Biochemist: The target is a coiled coil domain-containing protein from Chromatiales.

Target sequence: MNDTSARERFIASTKERLDQLNAEIDKLEARADEVRAESRRKLDAQREEMQQRRDELEKKLREVRAASEAQFDKLKLEAEHAWKAFRNSVNYFRSHFK

Starting minibinder: DRLVRRAEEALEDLRRVQKDSPVIDRLVRRLSRAVRAFAIFGDPRDAPRVRRTIRAARRYVREVASPEQFRRLDREFDEISALLDEASR

The predicted pose of the binder on its target:
Amino acid sequence: MNDTSARERFIASTKERLDQLNAEIDKLEARADEVRAESRRKLDAQREEMQQRRDELEKKLREVRAASEAQFDKLKLEAEHAWKAFRNSVNYFRSHFK
Amino acid sequence: DRLVRRAEEALEDLRRVQKDSPVIDRLVRRLSRAVRAFAIFGDPRDAPRVRRTIRAARRYVREVASPEQFRRLDREFDEISALLDEASR
């Protein structure tokens, strides 16, 4: 039976991936002096973009946790899209570092 | 959630300690991420991360904040720690 168990697995899997990206962000932020000079002005905007994408993902994960079983498939897809947007924003942020 | 609300109050006060501070900015971002992750997932493994960030913030604020700012933040950090302990049981 994969009812609440499937939702729990999705949330746990997404949490692991979120923890990995958050740890990566923490490591990059500790190396702020290793940002290319021409990228320094872009960094605040990229932080705001990452923060917006993280907020959207967190909102979707709260909806998934509160969802009925009937709503789960739709909300899972939306959360996966938000995850990809967040991951992409982190990858772009990383590209400004050596 | 009481934890998130208390954390947001502390983050606002932390930002006021020092303008344009890379140290404050990093502490604010770290604490915000750690508290949000704990609040969303309820994972006890997030609690040490929150506690570690609070310790770092308290240590820095003790050095750079006014006595009044420090007393307020010290109290707020204690409240967050207490709520974290309650939620981690």

Every structure and binding outcome here comes from computation rather than experiment.

What does D25L, in the binder's second helix, do?

Structural biologist: It ranks better and becomes the reference. Neither Asp25 nor Leu25 makes a steady contact with the target, so the contacts don't explain the gain.

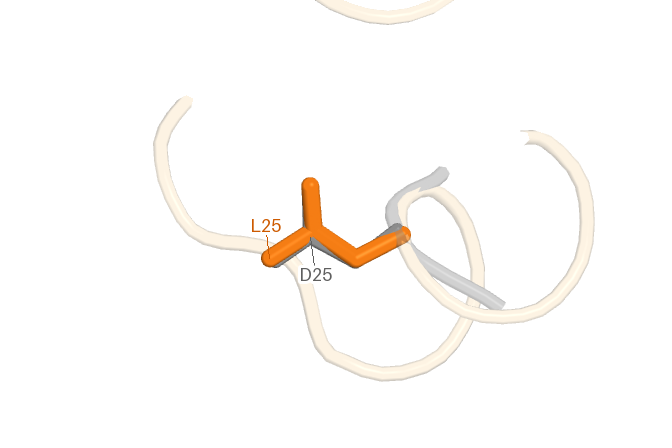
D25L, with the old side chain gray and the new one orange; target residues, blue in these close-ups, are too distant to appear. These views use one predicted model apiece and draw its polar contacts as dashes; only those that persist from model to model count as bonds in the text.

Biochemist: And F41Y/R49Y, in helices two and three?

Structural biologist: The modelled interface deteriorates sharply, leaving no reliable pose. In the reference, Phe41 nestles against the target's Ile11, Lys15, Leu18, Glu58 and Leu61, while Arg49 forms a salt bridge with its Asp19. A hydroxyl may suit that largely hydrophobic patch poorly, but the lost bridge could also matter.

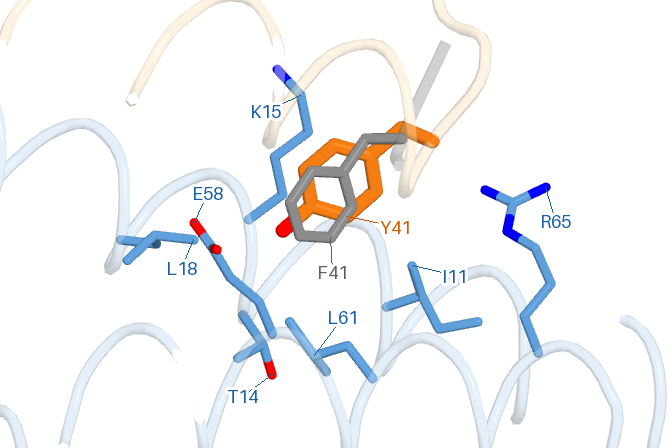
F41Y beside target Ile11, Lys15, Leu18 and Leu61.

Biochemist: What about R30E/F41M, both in helix two?

Structural biologist: That design ranks far worse and cannot be placed confidently. Arg30 lies against the target's Asp26, which a glutamate might repel, and methionine replaces Phe41's rigid ring with a flexible chain. Either could be responsible.

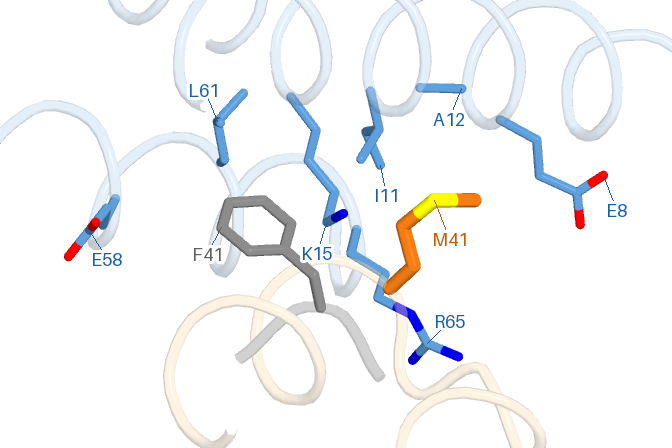
F41M with target Ile11, Lys15 and Leu61.

Biochemist: How does R26P/R30N fare in the same helix?

Structural biologist: It is predicted to be highly damaging, with no dependable binding geometry. The binder's Arg26 and Arg30 rest on target Glu29 and Asp26, respectively. Both positive charges vanish from an acidic patch, and proline may also distort the helix.

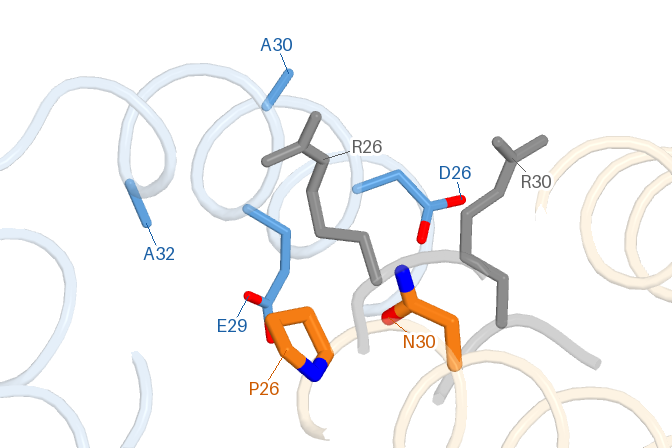
R26P/R30N near target Asp26, Glu29 and Ala30.

Biochemist: What happens with R33L, one turn further along?

Structural biologist: It ranks far worse. Arg33 touches the target's Asn22 and Arg54 and pairs with its Asp26. Leucine keeps only the Arg54 contact. The binder's Arg30 picks up a bridge to Asp26, apparently without compensating. I infer that arginine's reach and polar tip matter here, despite the like charge of Arg54 nearby.

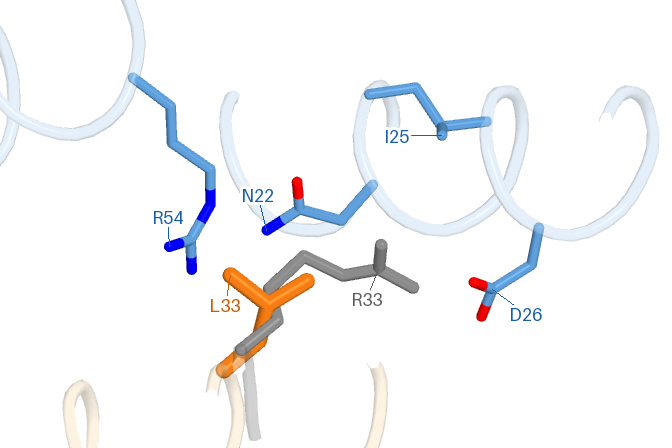
R33L among target Asn22, Ile25, Asp26 and Arg54.

Biochemist: And R26Y/R45V, spanning helices two and three?

Structural biologist: The pair is predicted to be strongly deleterious, and the pose becomes uncertain. Arg45 normally bridges the target's Glu16 and Asp19, which valine cannot do. Tyrosine also removes Arg26's charge beside target Glu29, so the cause is unresolved.

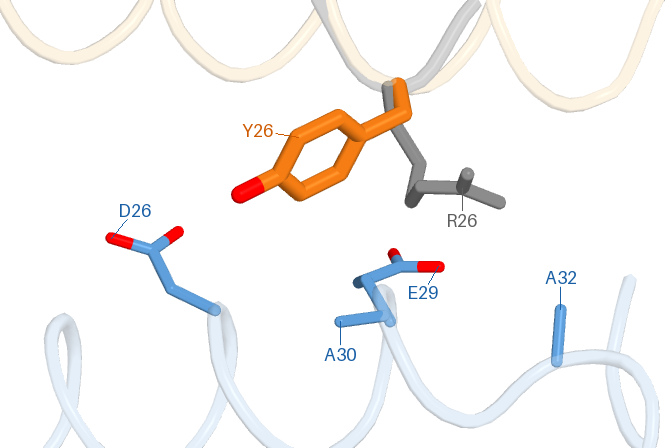
R26Y next to target Asp26, Glu29 and Ala30.

Biochemist: What does R29K/R33N do to the helix two face?

Structural biologist: The modelled interface deteriorates severely, and no convincing pose remains. Binder Arg29 pairs with target Glu29 while pressing against the like-charged Arg47. Lysine preserves that charge, whereas asparagine loses Arg33's charge and length. That echoes Leu33, though neither swap is isolated.

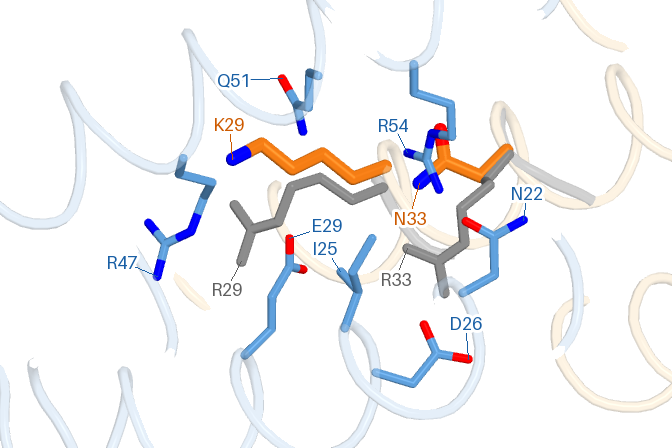
R29K/R33N with target Asn22, Asp26, Glu29, Arg47 and Arg54.

Biochemist: How about R49P, in helix three?

Structural biologist: This design ranks far worse. Arg49's bridge to target Asp19 disappears, and proline makes no stable contact. The binder's Asp43 also loses its bridge to target Lys15. Proline may disturb the helix and preceding loop, so the cost could go beyond one charge.

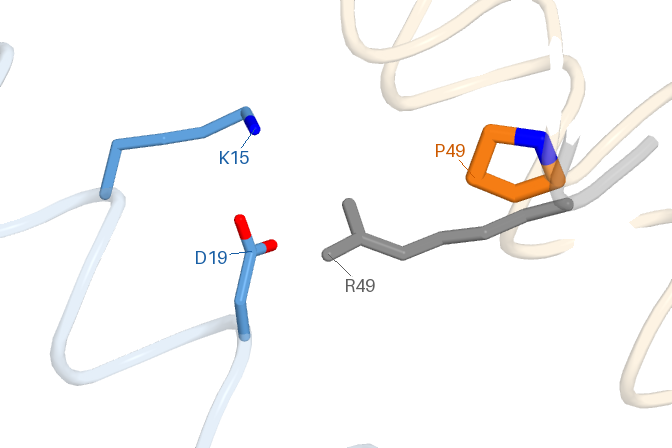
R49P facing target Lys15 and Asp19.

Biochemist: And R29Y/I40Q, back in helix two?

Structural biologist: It ranks worse. Tyr29 leaves the target's Glu29 and Arg47 for Gln51 and Asp55, hydrogen bonding to the latter. Ile40 lies on the target's Glu58 and Arg62, while Gln40 hydrogen bonds to Arg62 and the Glu58 backbone. Both retain a backbone hydrogen bond to target Arg65. The new polar bonds may not repay the lost salt bridge and hydrophobic packing.

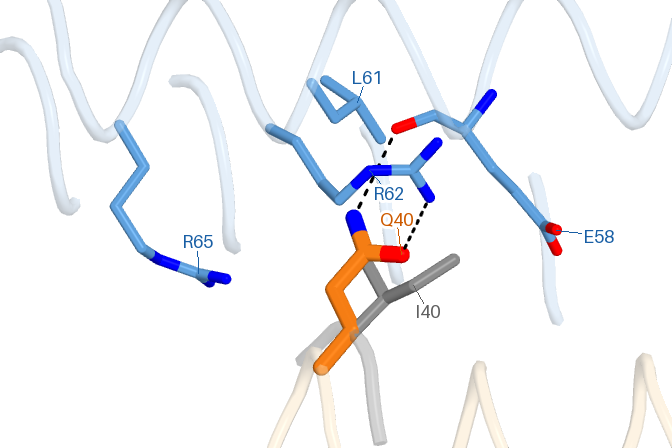
I40Q beside target Glu58, Leu61, Arg62 and Arg65.

Biochemist: What comes of R29Q/F41G?

Structural biologist: It is predicted to be very damaging, with no trustworthy placement. Glutamine gives up Arg29's salt bridge. Glycine removes the whole ring that covers target Ile11, Leu18 and Leu61, a plausible cause, though the swaps can't be separated.

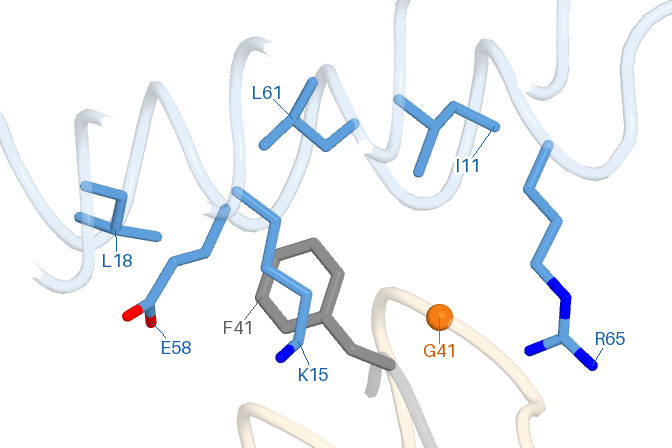
F41G opposite target Ile11, Lys15, Leu18 and Leu61.

Biochemist: What about R33W/D43V, which includes the loop after helix two?

Structural biologist: The ranking is far worse, and the model finds no settled pose. Asp43 pairs with the target's Lys15, and Arg33 with its Asp26. Two uncharged, hydrophobic replacements probably suit these charged partners badly.

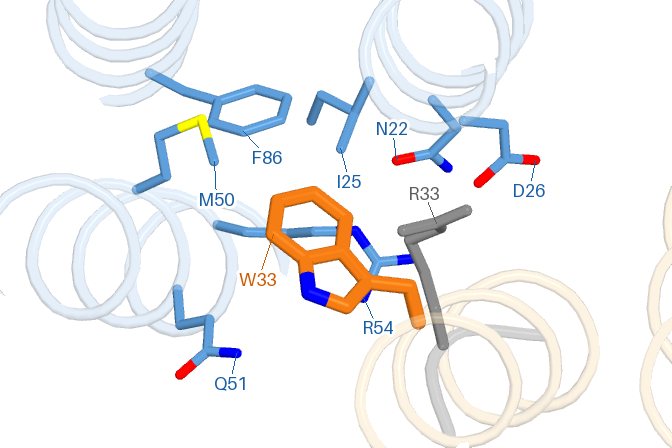
R33W near target Asn22, Ile25, Asp26 and Arg54.

Biochemist: And D46Y/R49Y, together on helix three?

Structural biologist: The modelled interface deteriorates drastically, without a credible pose. Asp46 and Arg49 complement the target's Lys15 and Asp19, respectively. Tyrosines can hydrogen bond but cannot reproduce those charge pairs, which may explain the result.

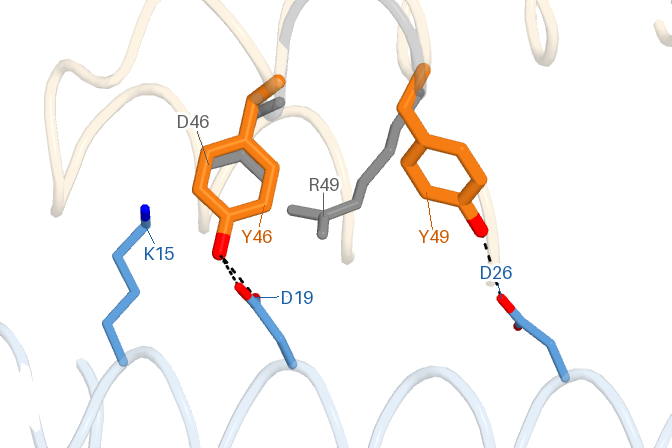
D46Y/R49Y across from target Lys15 and Asp19.

Biochemist: How does R33K/D46N do?

Structural biologist: It is predicted to be severely deleterious, and its placement is unreliable. Lysine keeps Arg33's charge but lacks its broad guanidinium group. Asparagine keeps Asp46's shape but lacks the charge for target Lys15. At least one of those differences seems important.

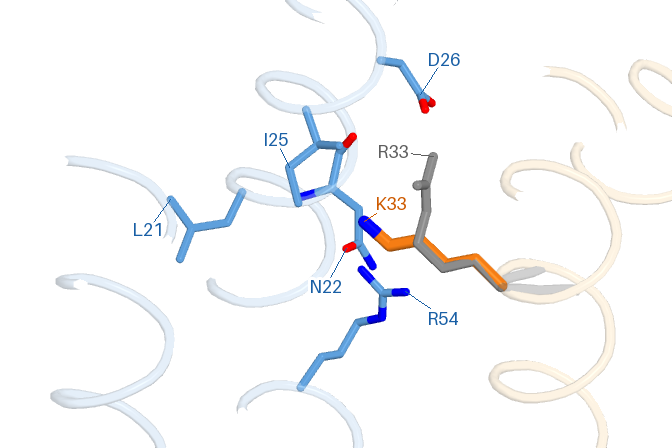
R33K, laid onto the reference pose, with target Asn22, Ile25, Asp26 and Arg54.

Biochemist: What about R29G/A37S, both in helix two?

Structural biologist: It ranks far better and becomes the reference, retaining Leu25. Gly29 has no steady contact, so both the bridge to target Glu29 and the crowding against Arg47 go. Ala37 only grazes target Lys15, and Ser37 grazes Lys15 and Asp19. Binder Arg26 gains packing on target Ala30, and Arg33 on Ile25, while Ile40 loses it on Arg62. Removing bulk at position 29 may let the helix settle differently, but neither swap can be credited alone.

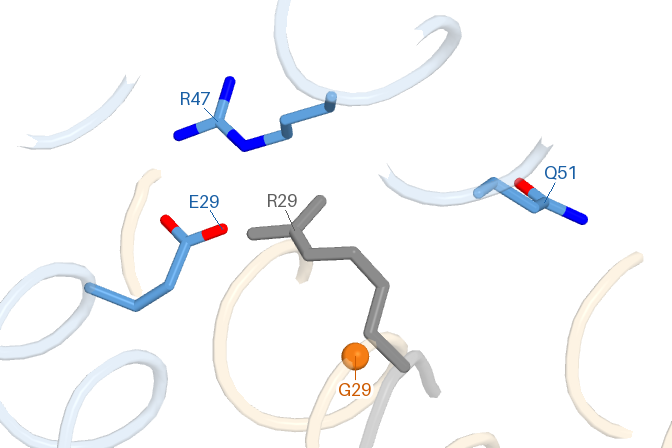
R29G near target Glu29, Arg47 and Gln51.

Biochemist: And E12R, in the first helix?

Structural biologist: It is predicted to be neutral, so the reference stands. Neither side chain consistently reaches the target, which fits the charge reversal making little difference.

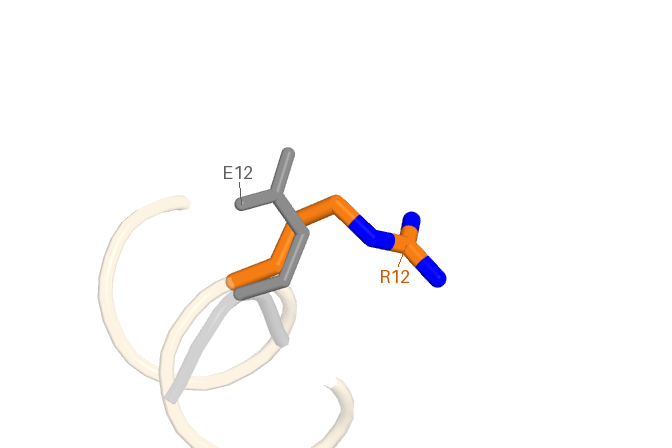
E12R, with no target residue near enough to draw.

Biochemist: What does R26V/R33D do?

Structural biologist: It ranks far worse. Binder Arg26 lies on target Glu29 and Ala30, whereas valine only brushes Ala30. Asp33 still touches target Asn22 but loses Ile25 and Arg54, and it faces Asp26 with a like charge instead of a salt bridge. Binder Arg30 loses its contact with Asp26 too. Lost packing and repulsion probably both contribute.

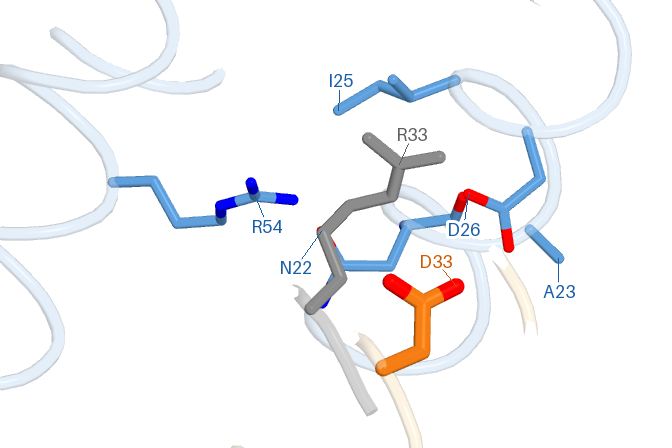
R33D among target Asn22, Ile25, Asp26 and Arg54.

Biochemist: How about I40L/R52E, in helices two and three?

Structural biologist: The modelled interface improves, and both swaps join the reference. Ile40 by now touches only the target's Glu58. Leu40 also reaches Leu61 and Arg62 and makes the backbone hydrogen bond to Arg65. The bridge to target Asp26 passes from binder Arg33 to Arg26. Position 52 has no steady contact either way, so leucine's fit is the likelier explanation, though an indirect effect of Glu52 remains possible.

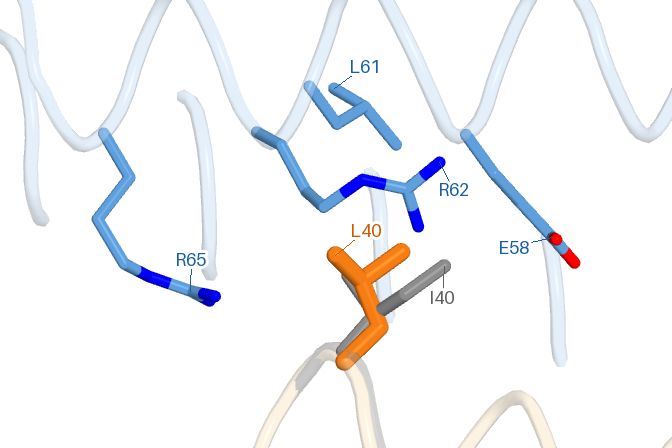
I40L against target Glu58, Leu61, Arg62 and Arg65.

Biochemist: And P22A/R45P, in those same two helices?

Structural biologist: That is predicted to be heavily damaging, with no well-defined pose. Binder Pro22 sits on target Ala32, and alanine removes its ring. Proline at 45 forfeits the bridges to target Glu16 and Asp19 and may strain the backbone. Their shares are unknown.

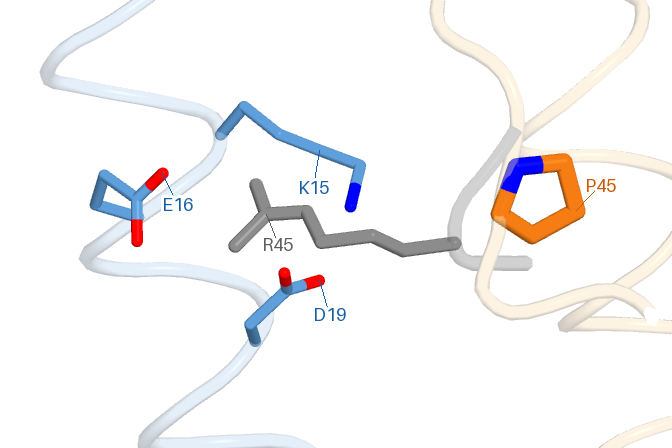
R45P, laid onto the reference pose, with target Lys15, Glu16 and Asp19.

Biochemist: What happens with L40Y?

Structural biologist: It ranks worse. Tyr40 keeps the contacts with target Leu61 and Arg62 and the backbone bond to Arg65. It adds packing on Arg65 and a hydrogen bond to the Leu61 backbone, but loses Glu58. As with glutamine, extra hydrogen bonding brings no gain, suggesting that a compact aliphatic group fits better.

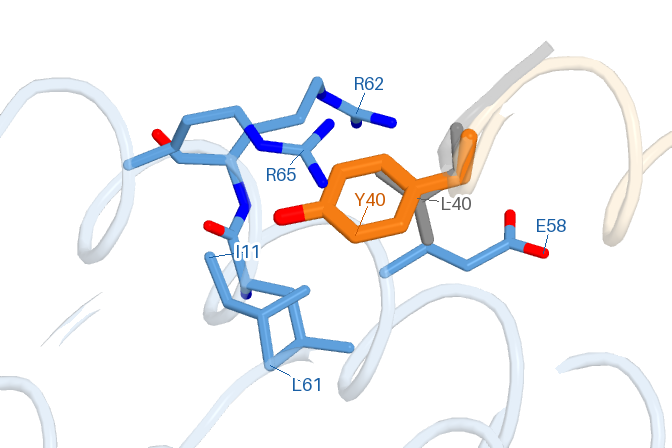
L40Y beside target Glu58, Leu61, Arg62 and Arg65.

Biochemist: Which design is best overall?

Structural biologist: The one carrying D25L/R29G/A37S/I40L/R52E. It ranks far better than the start, and its predicted interface is confident.

Final sequence: DRLVRRAEEALEDLRRVQKDSPVILRLVGRLSRAVRSFALFGDPRDAPRVRETIRAARRYVREVASPEQFRRLDREFDEISALLDEASR

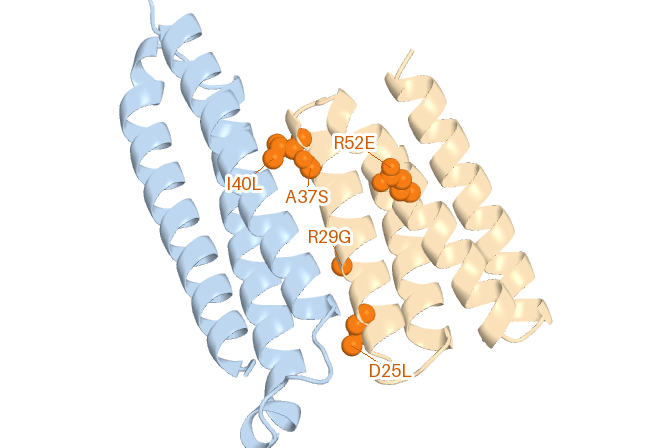
The final complex, with the target pale blue, the binder pale orange and side chains differing from the start as orange spheres.

Biochemist: So what does this target want from a binder?

Structural biologist: The predictions favor a hydrophobic anchor with matched charges alongside. Binder Phe41 covers target Ile11, Leu18 and Leu61, and Leu40 lies along Glu58, Leu61 and Arg62. Every design replacing Phe41 ranks far worse, although each carries a second swap.

Along helix two, they favor arginines at 26 and 30 for target Asp26, and at 33 against target Asn22 and Ile25. Arg33's bridge is absent from the final model, so its value may lie in shape and reach. Binder Arg36 pairs with target Asp55 and Glu58, but is never varied. Further along, Asp43 and Asp46 meet target Lys15, while Arg45 meets Glu16 and Asp19, and Arg49 also meets Asp19.

The models favor Gly29 and Ser37 as a pair, and Leu25 for reasons the contacts don't reveal. They argue against new prolines in the contacting helices, stripping the charges that face target Lys15, Asp19 and Asp26, and trading a snug hydrophobic fit at position 40 for extra hydrogen bonds.